Designing a nanobody against an AAA family ATPase

The target, an AAA family ATPase from Actinomycetes or possibly one domain of it: MRLSRIVVKNFRNLVNIDVPLTRHTVIVGENRSGKSNLLHAMRLVLDNTISGDQRRLRPEDFWEGLATADADPTSSGESIEVSLEVTDFEDEASVVATLGDALVTGKPLTARLTYRWEPDPLVDEDVVYRARLYGGADDQ

The starting binder, a 116-residue nanobody: QVQLQESGGGLVQAGGSLRLSCAASGNTISNYLVGWYRQAPGKEREFVAGILLDFTEYADSVKGRFTISRDNAKNTVYLQMNSLKPEDTAVYYCAAKPLLASAAYWGQGTQVTVSS

The predicted pose of the binder on its target:
């Protein structure tokens, strides 16, 4: 099992990251805070020690370009998104069974988990956001 | 199944250094999400440092003082702790999680005590 793709949108200094990974390819960046923010984004998906309440983000976690001088970035209706894809687990029958609902393709067999910090559609206030963690393809 | 054994804790004076080790057995952890966590008495467990592939992250309270690293040949993750302060006193836990697994493997912890 290996990490095969990292997607991050609107998280801190990570505006629109979509990076396929190979066994020997890693992101080479000039910005050390970008690499640290990338692991933090991945931990929102992967780290079991983060409770559901602690997965709630704050307006400060948005990309700063969404916040104009006097505007709260959460008023934009934009979302923060982190998606991770994993592959190389076809030989692990128990893993395949566990990831069944998270599968997005069979060539190669790939699972995706997604974290979203998004406007809550069940609340009538503009600034109320929810955290959502789900497997598989988007609602596409 | 993975077993984690922390070592390298102890008593040290403020300004001193320690190196914690997290040795894994039962499976290779080179592609796991590995982290160090600490818990002081009466406080919640808090994240200290994490490593996945070549990506590292640190809690703000330890940036510039602590360094996480990995030796895949020894199946071991390290936490180098420099410029230790009394507020670093805690039990330090190693946790390693396979990608997308529902649970992490945890070590038993190692005590770090920093005297003023």
């Amino acid at each position: 099992m290996r990490l095969s793709r990292i997607v991050v949108k609107n998280f801190r200094n990570l505006v629109n990251i979509d990076v396929p990974l190979t066994r020997h390819t890693v992101i080479v960046g000039e910005n050390r805070s970008g690499k640290s923010n990338l692991l933090h984004a991945m931990r929102l998906v992967l780290d079991n020690t983060i409770s559901g309440d602690q997965r709630r983000l704050r307006p400060e976690d948005f990309w700063e370009g969404l916040a104009t001088a006097d505007a709260d970035p959460t008023s934009s209706g934009e979302s923060i998104e982190v998606s991770l894809e994993v592959t190389d687990f076809e030989d692990e029958a128990s893993v395949v069974a566990t990831l069944g609902d998270a599968l997005v393709t069979g060539k190669p067999l790939t699972a995706r988990l997604t974290y979203r910090w998004e406007p809550d559609p069940l609340v009538d206030e503009d600034v109320v956001y929810r955290a959502r963690l789900y497997g598989g393809a988007d609602d596409q | 199944q993975v077993q984690l054994q922390e070592s390298g804790g102890g008593l040290v004076q403020a300004g001193g250094s320690l190196r914690l080790s997290c040795a894994a057995s039962g499976n290779t952890i080179s592609n796991y999400l590995v982290g160090w966590y600490r818990q002081a008495p009466g406080k919640e467990r808090e994240f200290v440092a994490g490593i996945l592939l070549d990506f590292t992250e640190y809690a703000d309270s330890v940036k510039g003082r602590f360094t996480i690293s990995r030796d895949n040949a020894k199946n071991t993750v390290y936490l180098q702790m420099n410029s230790l302060k009394p507020e670093d006193t805690a039990v330090y836990y190693c946790a390693a999680k396979p990608l997308l697994a529902s649970a992490a493997y945890w070590g038993q912890g190692t005590q770090v005590t920093v005297s003023s």

Residues are numbered sequentially along each chain, not by an antibody scheme. The site included helical target residues between K35 and L46, the loop from D47 to T49, the N-terminus, and strand residues such as V86 and L113. All structures and binding effects here came from calculation, not experiment. Each variant was made from the current lead, initially the starting binder, and compared with it.

1. With N31→Y in the binder, predicted affinity fell. N31 in CDR1 had hydrogen-bonded to the backbone of target M1, whereas tyrosine only grazed M1 and R2. Binder Y37 and K97 also lost packing against target T49 and L46, respectively. A bulky ring seemed to suit this position less than a small amide.

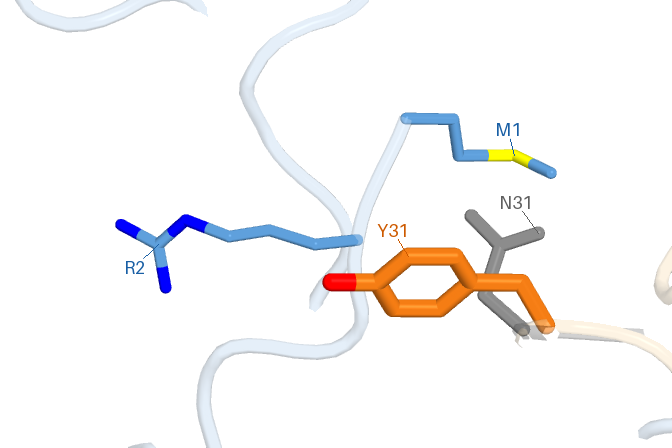
N31→Y beside target M1 and R2, with the old side chain gray, the new one orange and target residues blue. In every panel, a dashed line is a polar contact in that particular model; the text counts only contacts that most of the models share.

2. L52→I/A101→G rendered the binder much less potent in prediction. L52 in CDR2 had rested against target L39 and M42, while A101 in CDR3 had only brushed target N48. The variant could not be placed reliably. Isoleucine branches closer to the backbone and glycine loosens a loop, but this pair alone could not separate those effects.

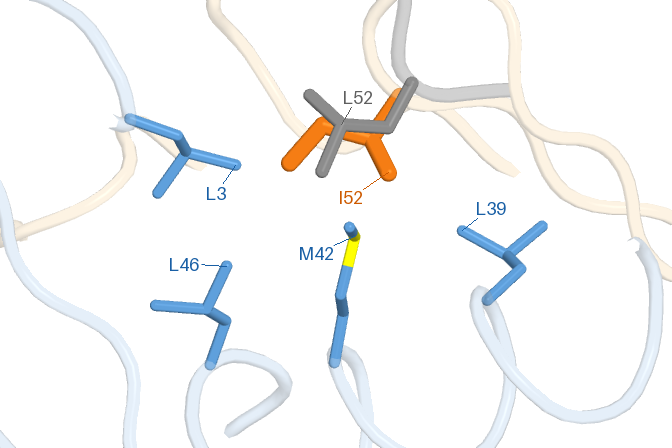
L52→I with target L3, L39, M42 and L46.

3. For mutant G50→M, modelled target binding diminished. G50 in CDR2 had lain just within reach of target L39. Methionine packed against target R43 and L46, but the pose shifted, and binder L33 lost target R43 and D47 while picking up I50. The added bulk probably displaced a better arrangement.

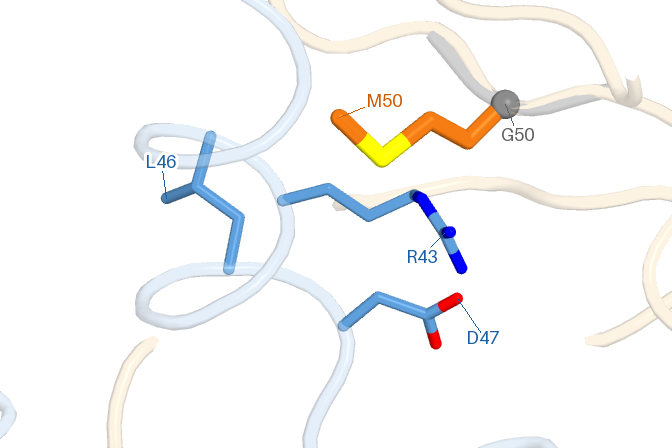
G50→M with target R43, L46 and D47, the old binder overlaid on the new pose.

4. When L52→F went into the binder, expected affinity dropped. Leucine's packing against target L39 and M42 gave way to an uncertain binding mode. Phenylalanine is also hydrophobic, so shape or size was the likelier problem.

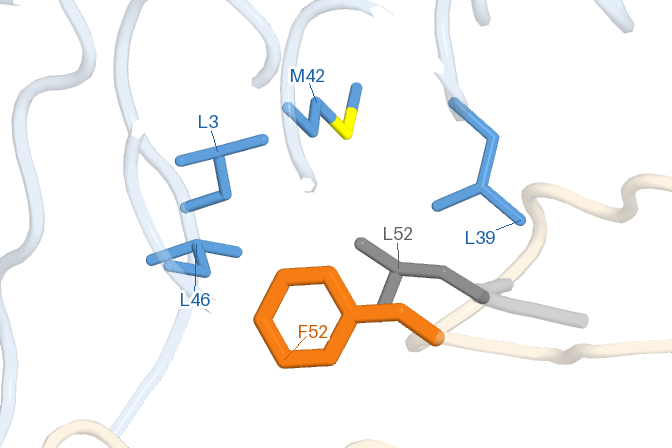
L52→F with target L3, L39, M42 and L46.

5. I51→M/K97→R made the binder far less potent in the model. I51 in CDR2 had scarcely met target L39, but K97 in CDR3 had hydrogen-bonded to the backbone of target L46 and packed against L46 and N48. No dependable pose emerged. Arginine's broader tip may have fitted poorly, though I51→M could also have been responsible.

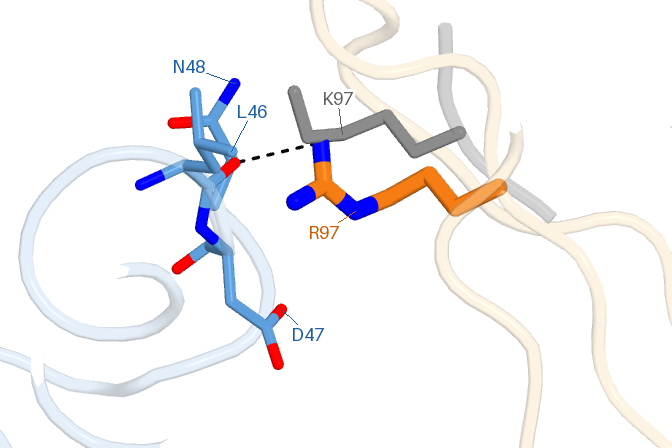
K97→R with target L46, D47 and N48.

6. In mutant F55→L/E57→Y, predicted binding was greatly diminished. In CDR2, F55 had covered target I27, L38, L39 and M42. E57 had packed against target L39 and H40, hydrogen-bonded to H40 and formed a salt bridge with R43. The variant had no clear placement, and either the smaller hydrophobe or the missing charge might explain that.

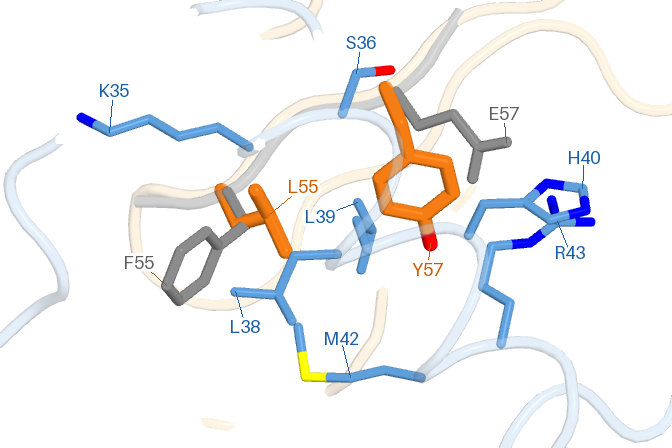
F55→L/E57→Y overlaid on the earlier pose, with target K35, S36, L38, L39, H40, M42 and R43.

7. With L99→R/L100→F, computed affinity fell steeply. These CDR3 leucines had made nonpolar contacts, binder L99 with target R2 and L3, and binder L100 with target V86, L99 and L113. The resulting complex was too uncertain to interpret. A positive charge near target R2 or a ring crowding the hydrophobic patch were both plausible causes.

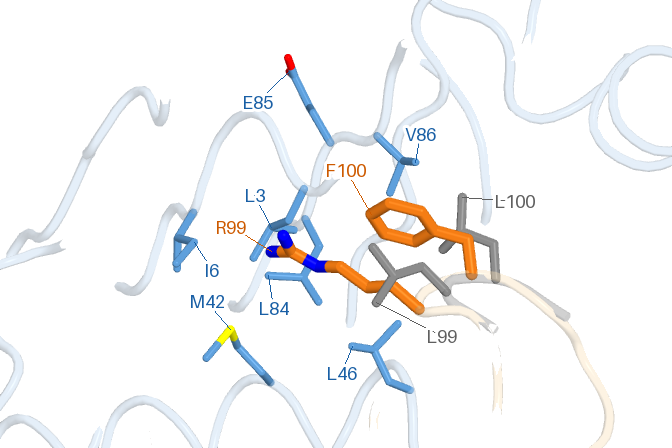
L99→R/L100→F overlaid on the earlier pose, with target L3, I6, M42, L46, L84, E85 and V86.

8. E57→K left the binder much less potent by prediction. It reversed the charge that had paired with target R43 beside H40, and no trustworthy pose remained. Lysine would be expected to repel R43, so this single mutation argued for an acid here.

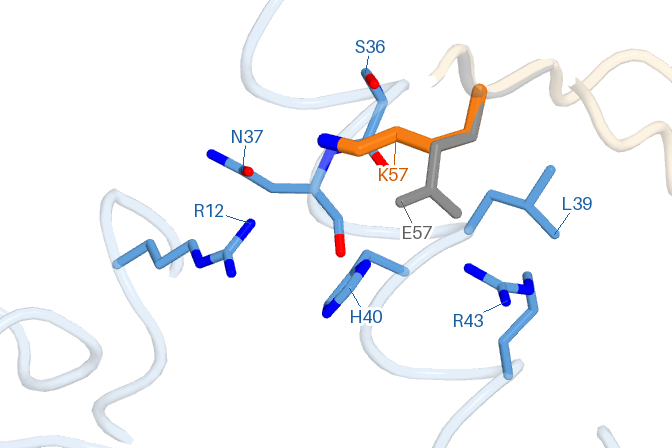
E57→K overlaid on the earlier pose, with target R12, S36, N37, L39, H40 and R43.

9. For mutant Y58→Q/S102→I, modelled binding was enhanced. Y58 in CDR2 had made no lasting contact, and glutamine only skimmed target S36. In CDR3, isoleucine kept the backbone hydrogen bond that S102 had made to target N48. Binder Y37 and K97 lost packing against target T49 and L46, respectively. The contacts did not explain the gain, and neither mutation could be credited alone. Both were carried forward in the new lead.

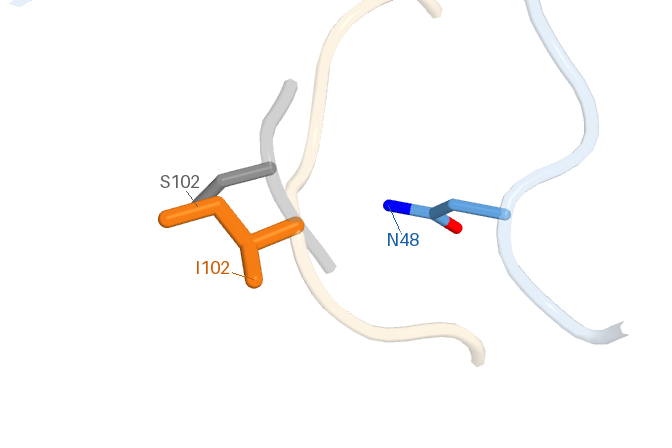
S102→I with target N48.

10. When L33→K/D54→N was introduced, predicted affinity dropped sharply. L33 in CDR1 had packed against target R43, L46 and D47, while D54 in CDR2 had no consistent partner. The variant found no convincing pose. Lysine beside target R43 was a reasonable suspect, but the two mutations were not tested separately.

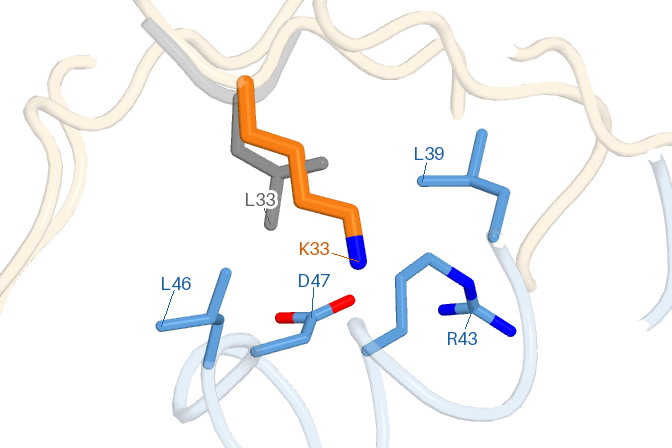
L33→K overlaid on the earlier pose, with target L39, R43, L46 and D47.

11. P98→R rendered the binder more potent in the model. Proline at this CDR3 position had made no stable contact. Arginine packed against target M1 and formed a salt bridge with E92, so its length and charge apparently recruited an unused acidic partner. This variant became the current lead.

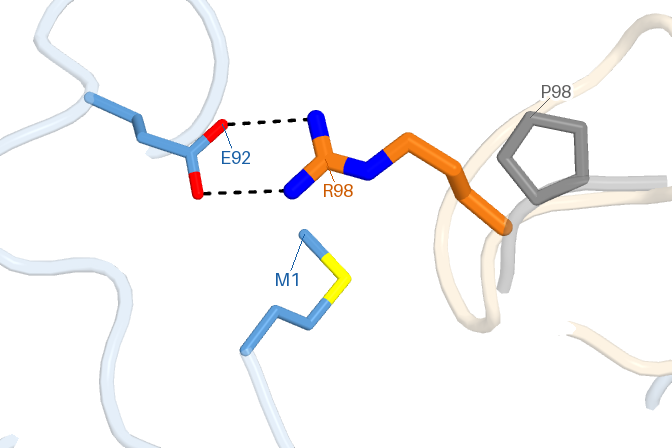
P98→R with target M1 and E92.

12. In mutant A101→G, computed binding was roughly preserved. Neither residue held a contact with the target, although binder K97 regained target L46 and binder L100 reached target V95. The mutation was not kept. Its neutrality pointed to L52→I as the main problem in variant 2, with the caveat that the lead had since changed.

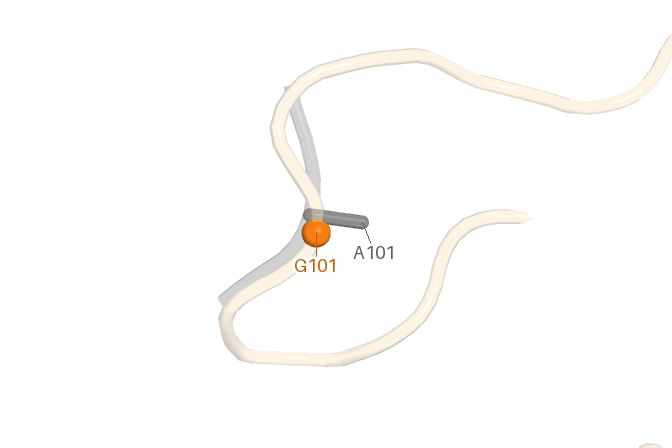
A101→G, with no target residue near enough to be drawn.

13. With L33→Y, predicted affinity rose. Leucine had packed against target R43, L46 and D47, whereas tyrosine packed against L39 and R43 and hydrogen-bonded to R43. Binder Y37 gained packing on target D47 and T49, and binder F55 reached target K35. Some contacts went, including hydrogen bonds from binder Y37 to target T49 and from binder E44 to target S51. A ring with a hydroxyl probably suited R43 by offering both a flat surface and a polar partner. This became the current lead.

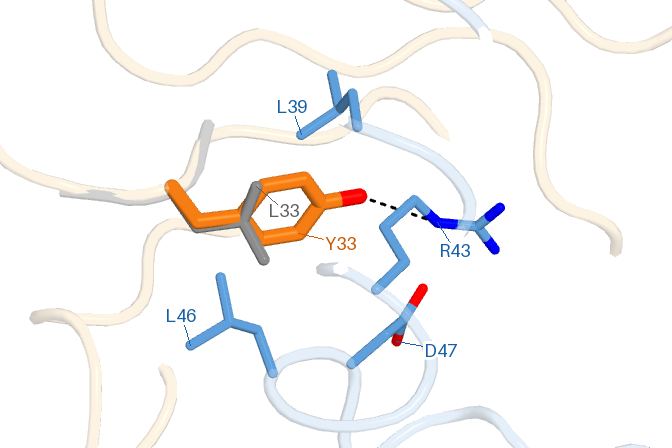
L33→Y with target L39, R43, L46 and D47.

14. N31→P made the binder far less potent in prediction. By now N31 only grazed target M1, and proline made no lasting contact. Binder Y33 gained target L46, while binder Y37 lost T49. These small changes did not account for so large a drop; proline may have constrained CDR1 unfavorably.

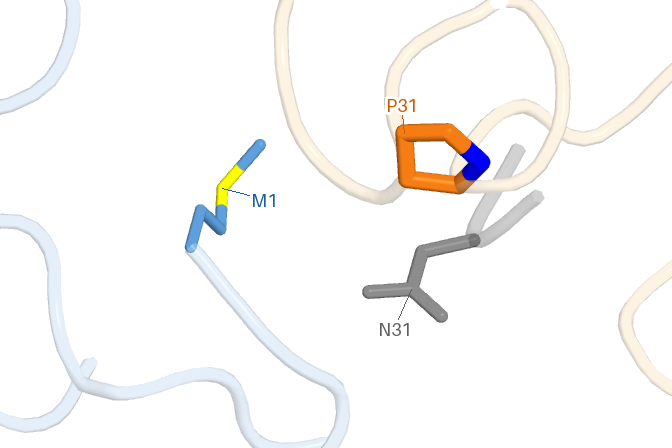
N31→P with target M1.

15. For mutant N31→P/A103→R, expected binding was greatly diminished. N31 had been marginal against target M1, and A103 in CDR3 had no regular partner. The variant could not be positioned with confidence. Since proline alone had already been costly, the effect of arginine remained unknown.

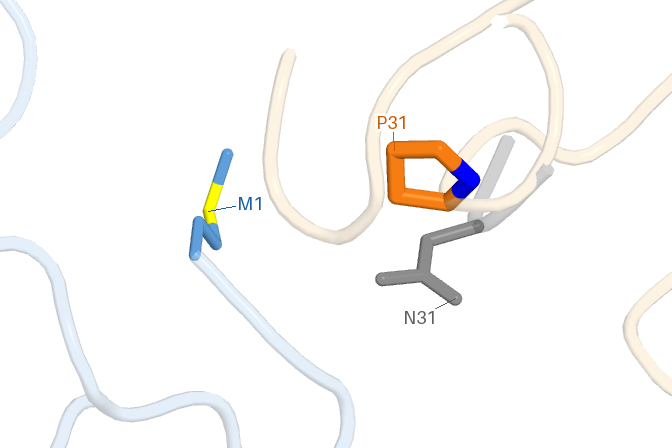
N31→P overlaid on the earlier pose, with target M1.

The best design overall was variant 13, carrying L33→Y/Y58→Q/P98→R/S102→I. Its interface was modelled with confidence, and its predicted binding was far better than that of the starting binder.

Its sequence: QVQLQESGGGLVQAGGSLRLSCAASGNTISNYYVGWYRQAPGKEREFVAGILLDFTEQADSVKGRFTISRDNAKNTVYLQMNSLKPEDTAVYYCAAKRLLAIAAYWGQGTQVTVSS

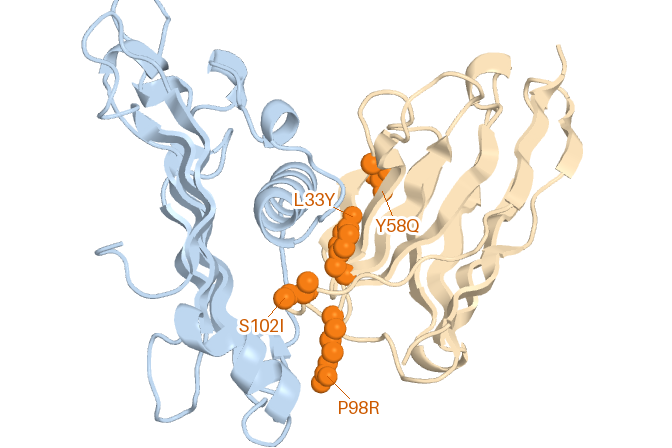
The whole final complex, with the target pale blue, the binder pale orange and side chains that differ from the start as orange spheres.

For this target, the predictions favored hydrophobic packing flanked by well-matched polar groups. Binder L52 and F55 covered the helical patch around target M42, while binder L99 and L100 met strand residues L3, L84, V86 and L113. Target R43 was best served by an acid at binder position 57 and a tyrosine at 33, with framework F47 alongside. Arginine at binder position 98 paired with target E92. Binder K97, Y37, W106 and the backbone of I102 held the target stretch from L46 to T49, and the I102 side chain lay against target T98.

The predictions disfavored a positive charge at binder position 57, methionine's bulk at 50, phenylalanine and probably isoleucine at 52, and tyrosine or especially proline at 31. The substitutions at 55, 97, 99 and 100 fared badly only as parts of pairs, so keeping the original residues there was the cautious choice.